A phenylalanine on a helix, next to a β-strand, marks this site on a DUF4258 domain-containing protein from Cyanophyceae. The binder is a nanobody, numbered sequentially rather than by an antibody scheme. Every structure and binding effect here is computed, and none is measured.

Target: MAWKAEQEKREWHPATHSNRCFDIEKRLRDEGLDVKLVEYARTTDSILKVACIFEGPDADPHAERWKSYQETD

Starting nanobody: QVQLVESGGGVVQPGRSLRLSCAASGSDFSVDIMGWYRQAPGKQRELVASIGDDGSYINYADSVKGRFTISRDNSKNTMYLQMNSLKPEDTAVYYCYAFIELLIGGEPGRFTIYWGQGTQVTVSS

Computed backbone of the complex, before any changes:
Amino acid sequence: MAWKAEQEKREWHPATHSNRCFDIEKRLRDEGLDVKLVEYARTTDSILKVACIFEGPDADPHAERWKSYQETD
Amino acid sequence: QVQLVESGGGVVQPGRSLRLSCAASGSDFSVDIMGWYRQAPGKQRELVASIGDDGSYINYADSVKGRFTISRDNSKNTMYLQMNSLKPEDTAVYYCYAFIELLIGGEPGRFTIYWGQGTQVTVSS
Repeated sequence: MAWKAEQEKREWHPATHSNRCFDIEKRLRDEGLDVKLVEYARTTDSILKVACIFEGPDADPHAERWKSYQETD
Repeated sequence: QVQLVESGGGVVQPGRSLRLSCAASGSDFSVDIMGWYRQAPGKQRELVASIGDDGSYINYADSVKGRFTISRDNSKNTMYLQMNSLKPEDTAVYYCYAFIELLIGGEPGRFTIYWGQGTQVTVSS
């Protein structure tokens, strides 16, 4: 079954490519959050092609995602 | 089932070189991003290097740039880390990781992280 945002219960952020998930991880860690990139999934979006999925003590499923959109290439 | 197996660690003097290998083995899987983390005693795990599936999107930690080179051979699902000019500060357990899609028993388009068990690198005189 394909990944769906409305069913995802972990913290996630969209990205243009899976390598950008590491940039998001670094940003979150630089903000002092204890999170780890654990998965990414293909989306149906033509530009934000992956969802980067995070776990950890500070992971927040309701995290604000507007900063993640700014990390497109 | 997929397993990541590291090799190539050891004890060397400063200034010497080591080459680490990480092979993904199993059946019915696809390997995307691979890379290396390291963890020294009493320190947090640190990203060392990563490499995309086509050999693009190579990243290095600032502390290893110019000394370490990551590469991969997709025909063998194997990644390498050439570590030159080793310093005592490079002493750590090195873990390979890979984001892997299971083609059977998995969910299409979902890549989850897999870890090796680690290989010790010790740089001391």

Each step mutates the running best and is compared with it.

## Step 1: Y57H, E101D

Y57H in CDR2 with E101D in CDR3 is predicted to be deleterious. His57 keeps the tyrosine's packing on target Asn19 and adds a hydrogen bond, while the shorter Asp101 loses a faint contact with target Arg42. Neither change clearly explains the decline, and the starting design stays.

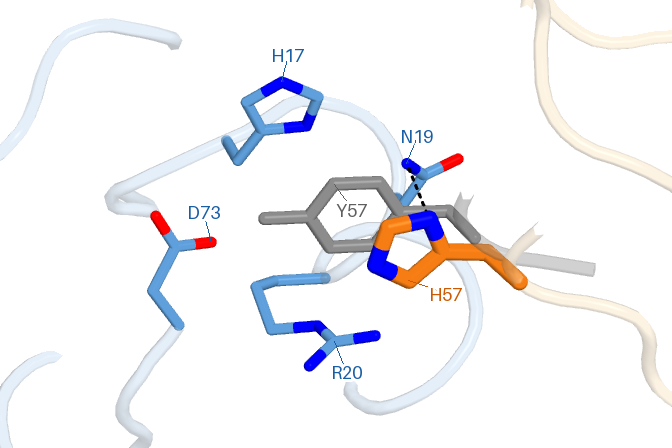
Y57H near target His17, Asn19 and Arg20, with the old side chain gray, the new one orange and target residues blue. Dashes in these pictures mark polar contacts in a single prediction; only those that persist from model to model count as bonds in the text.

## Step 2: Y57L, F99L

The calculation strongly disfavors Y57L with F99L, and no reliable pose emerges. Binder Tyr57 had rested on target Asn19, and CDR3's Phe99 on target Phe22 and the strand from Leu37 to Tyr40. Leucine may cover these surfaces poorly, but either mutation could be responsible.

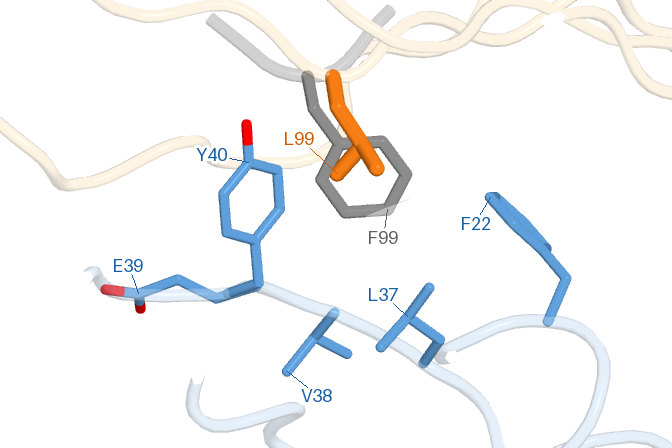
F99L beside target Phe22 and Leu37 to Tyr40.

## Step 3: I33P

I33P in CDR1 is predicted to be beneficial and becomes the running best. Isoleucine lay against target Ser18, Asn19, Phe22 and Tyr40, whereas proline packs only on Asn19. Elsewhere, the binder's Arg45 gains a salt bridge to target Glu25, its Leu47 meets target Phe22, and its Asp32 trades some contacts for a backbone hydrogen bond to target Tyr40. The compact, rigid proline may let the whole binder settle better.

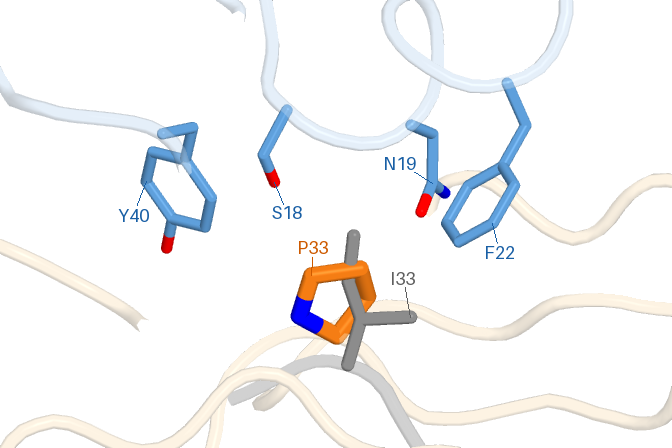
I33P among target Ser18, Asn19, Phe22 and Tyr40.

## Step 4: G105S

G105S in CDR3 is predicted to be neutral and is not kept. Neither glycine nor serine makes lasting contact with the target, so the hydroxyl has no evident partner there.

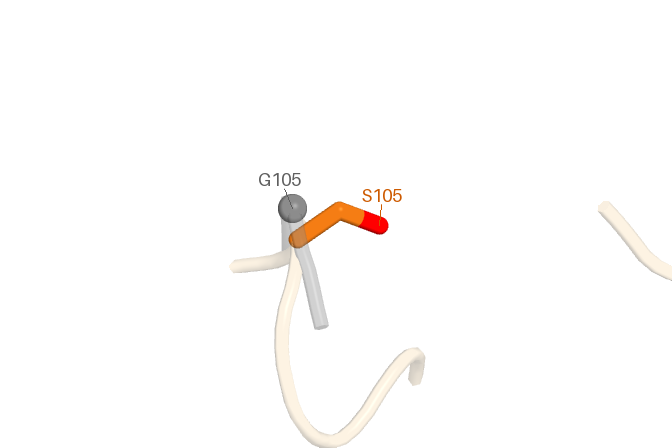
G105S, with no target residue close enough to draw.

## Step 5: F99P, G109D

Together, F99P and G109D are expected to reduce affinity. Binder Pro99 still meets target Phe22 and Tyr40 but lacks the phenylalanine's reach to Leu37 and Glu39. In CDR3, Asp109 keeps glycine's backbone bond to target Arg42 and adds packing and a salt bridge. The lost aromatic coverage plausibly outweighs that gain, and both are dropped.

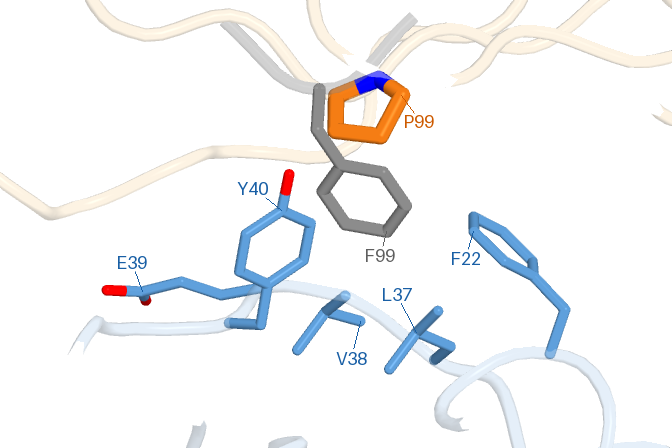
F99P facing target Phe22 and Leu37 to Tyr40.

## Step 6: S56D, F111L

S56D with F111L is predicted to be severely damaging. CDR2 position 56 only grazes target Asn19, before and after. In CDR3, Leu111 retains the backbone bond and packing with target Tyr40 but loses Arg42. An aromatic face suits arginine's flat, charged end, so that loss is a plausible cause, though it is not isolated.

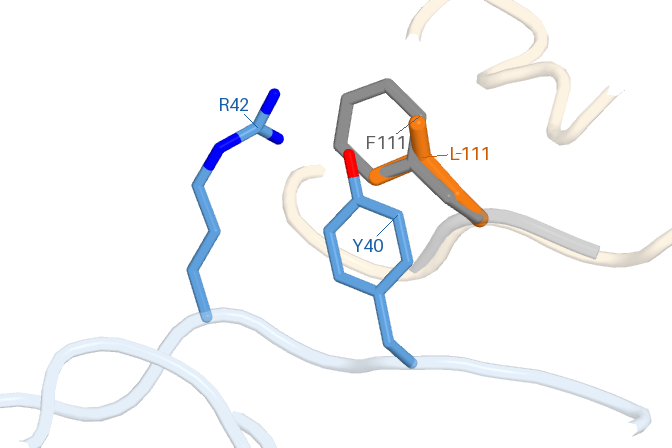
F111L beside target Tyr40 and Arg42.

## Step 7: F99R

F99R alone is strongly disfavored by the calculation, leaving no trustworthy pose. Binder Phe99 had covered target Phe22, Leu37, Glu39 and Tyr40. Despite the nearby glutamate, this largely nonpolar patch appears to suit a ring much better than a flexible, charged chain.

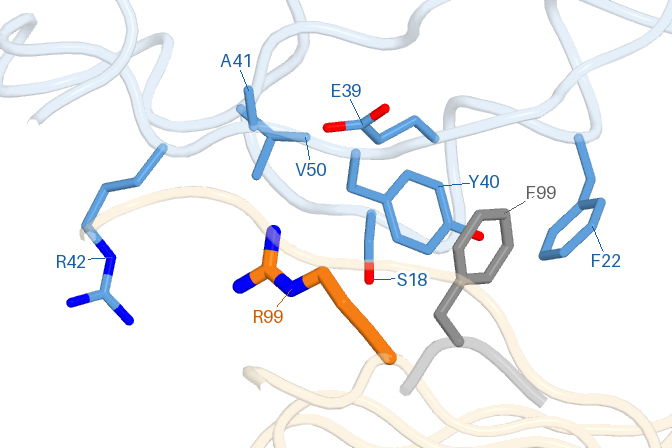
F99R near target Phe22, Glu39 and Tyr40.

## Step 8: I113M

I113M in CDR3 is predicted to be tolerated, without a gain, and is not adopted. Methionine reproduces isoleucine's packing and backbone hydrogen bond with target Val38, as suits another aliphatic side chain.

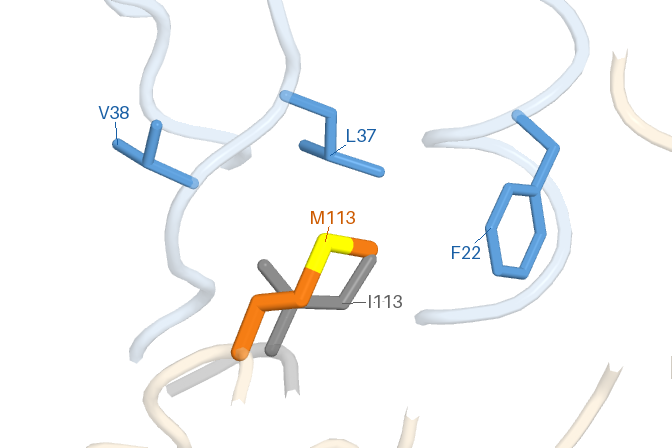
I113M near target Phe22, Leu37 and Val38.

## Step 9: I113Y

I113Y is expected to reduce affinity sharply. Tyrosine only brushes target Val38 and loses the backbone bond, while binder Arg45 loses its salt bridge to target Glu25. The rigid ring probably cannot fit where isoleucine and methionine do, disturbing the strand pairing.

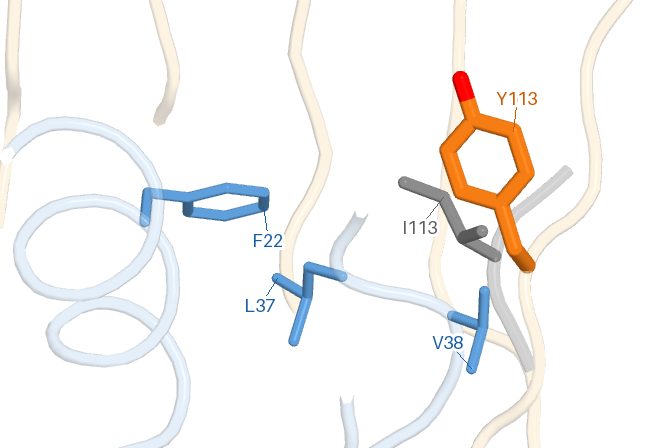
I113Y near target Phe22, Leu37 and Val38.

## Step 10: G52T, E101D

The calculation disfavors G52T with E101D. In CDR2, Thr52 packs on target Asn19, which glycine only skimmed. Binder Glu101 forms a salt bridge with target Arg42 in the running best, and aspartate, one carbon shorter, loses it. E101D also features in step 1, which makes it a suspect, but it is never tested alone.

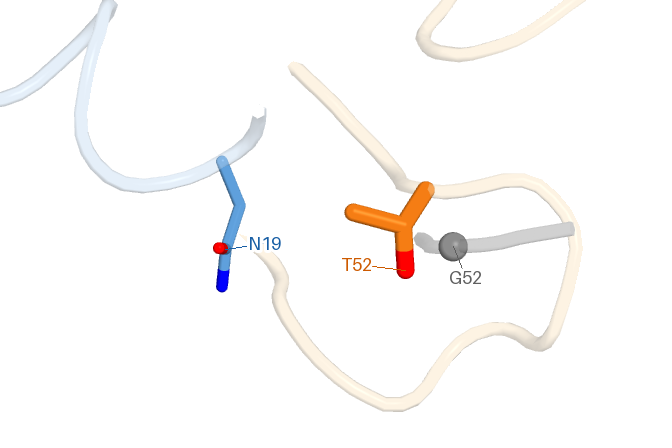
G52T next to target Asn19.

## Step 11: Y57F

Y57F is predicted to be neutral, so tyrosine stays. Both rings pack on target His17 and Asn19, and the backbone hydrogen bond to Asn19 persists. The hydroxyl appears dispensable.

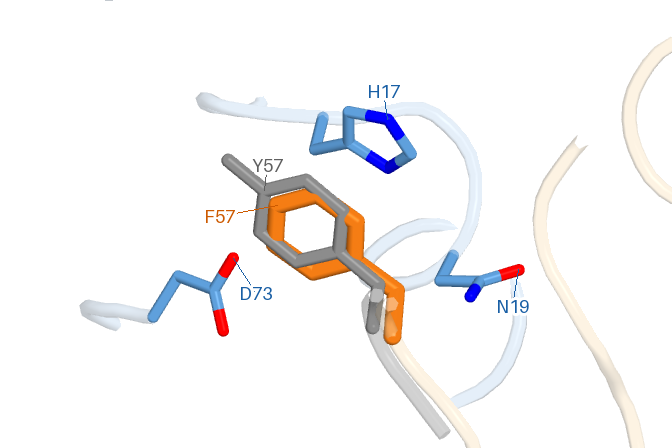
Y57F beside target His17 and Asn19.

## Step 12: F99L, G109A

Combining F99L and G109A is predicted to be highly deleterious, with no dependable pose. Binder Phe99 had bridged the target's helix and strand, and Gly109 had bonded to the backbone of target Arg42. Position 109 keeps that bond even as aspartate, so suspicion falls on Leu99, shared with step 2.

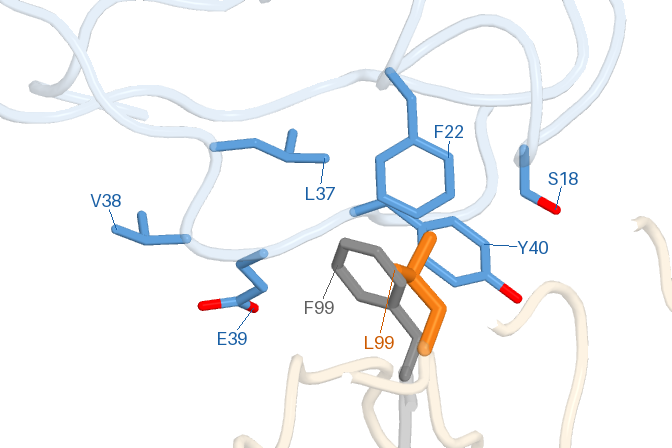
F99L near target Phe22 and Leu37 to Tyr40.

## Step 13: D28I, S56G

D28I in CDR1 with S56G is predicted to be advantageous, and both enter the running best. Position 28 has no stable target contact either way. Gly56 gives up serine's glancing contact with target Asn19, and binder Tyr57 stops packing on that residue. These contacts do not explain the gain.

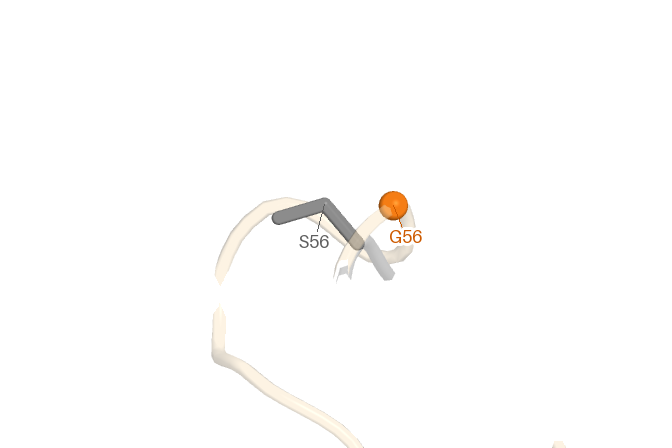
S56G, with the old binder laid onto the new pose and no target residue close enough to draw.

## Step 14: P33L, F111I

P33L with F111I is strongly disfavored by the calculation. Binder Leu33 packs on target Asn19 and Phe22, where proline had only light contacts with Ser18, Asn19 and Tyr40. Ile111 preserves phenylalanine's contacts with target Tyr40 and Arg42. Losing proline's rigidity or the aromatic face could matter, but the contacts do not settle it.

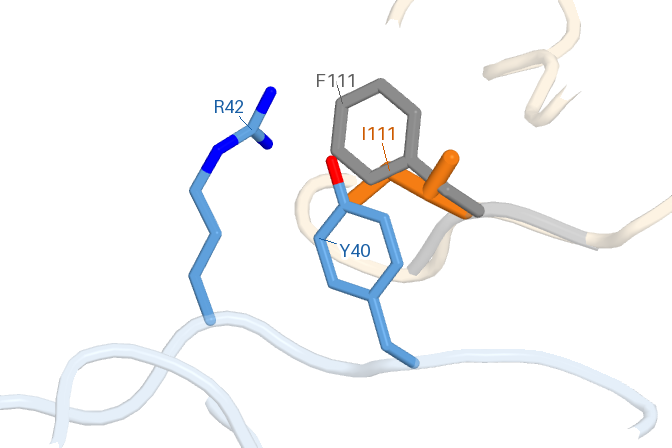
F111I beside target Tyr40 and Arg42.

## Step 15: Y97V, G109D

Y97V with G109D is expected to enhance affinity, and both are carried forward. CDR3's Val97 packs on target Phe22, as tyrosine did, and binder Pro33 now nestles against target Ser18, Asn19 and Phe22. Asp109 again adds packing and a salt bridge with target Arg42, this time with binder Phe99 intact. Charge pairing and a closer fit may both contribute.

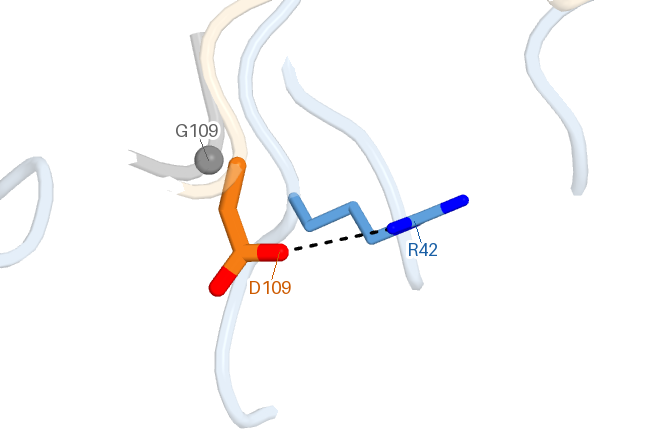
G109D next to target Arg42.

## Step 16: P33Y, G52F

P33Y with G52F is predicted to be damaging and is discarded. Binder Tyr33 keeps target Asn19 and Phe22 but loses Ser18, while Phe52 packs on Asn19 where glycine hardly reached. The binder's framework residues Tyr37 and Arg45 both lose their polar links to target Glu25. The added bulk may tilt the binder off the helix.

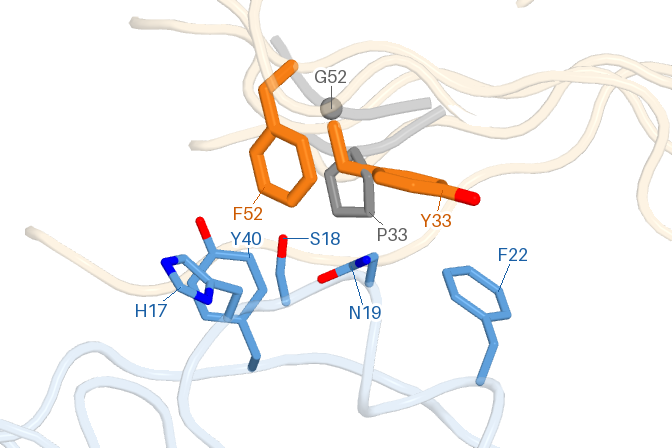
P33Y and G52F near target Ser18, Asn19 and Phe22.

## Step 17: I113M

On this newer background, I113M is again predicted to be neutral. Methionine keeps the packing and backbone bond with target Val38 and also reaches Leu37. The extra contact brings no clear benefit, so isoleucine remains.

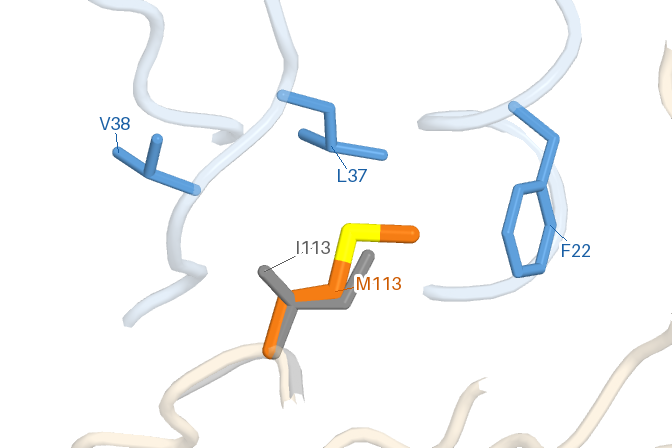
I113M beside target Phe22, Leu37 and Val38.

## Step 18: I51Q

I51Q in CDR2 is predicted to be tolerated but is not retained. Both side chains are only marginally in contact with target Asn19, so the amide seems to add little.

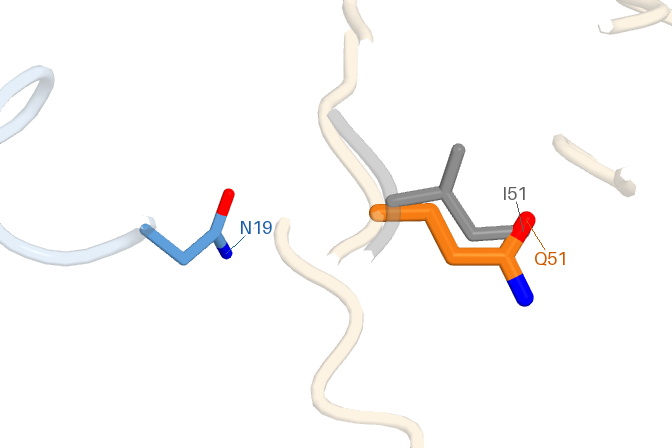
I51Q near target Asn19.

## What the predictions favor

The best design comes from step 15 and carries D28I, I33P, S56G, Y97V and G109D. It is strongly favored over the start by the calculation, and its interface is modelled with confidence.

Final nanobody: QVQLVESGGGVVQPGRSLRLSCAASGSIFSVDPMGWYRQAPGKQRELVASIGDDGGYINYADSVKGRFTISRDNSKNTMYLQMNSLKPEDTAVYYCVAFIELLIGGEPDRFTIYWGQGTQVTVSS

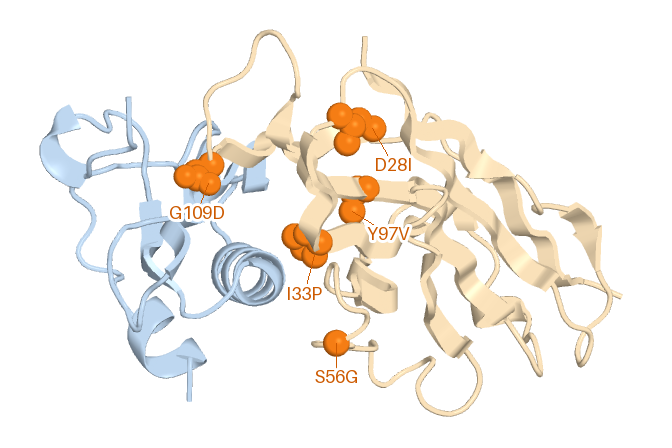
The final complex, with the target pale blue, the binder pale orange and side chains that differ from the start as orange spheres.

Along the target's strand, the predictions favor backbone pairing from binder positions 109, 111 and 113 to Arg42, Tyr40 and Val38. Position 113 takes isoleucine or methionine, but not tyrosine. Phenylalanine appears preferable at 111, although its aliphatic replacements are only tested in pairs. Asp109 and Arg110 complement target Arg42 and Glu39, and glutamate looks safer than aspartate at 101.

Between strand and helix, the predictions favor binder Phe99 against target Phe22. Every design with leucine, proline or arginine there fares worse.

On the helix, they favor a compact proline at binder position 33, accept valine at 97, and allow either tyrosine or phenylalanine at 57 against target His17 and Asn19. Binder Tyr37 and Arg45 supply polar partners for target Glu25. Bulk at 33 and 52 is best avoided, since added contact with the helix can coincide with lost bonds elsewhere and weaker predicted binding.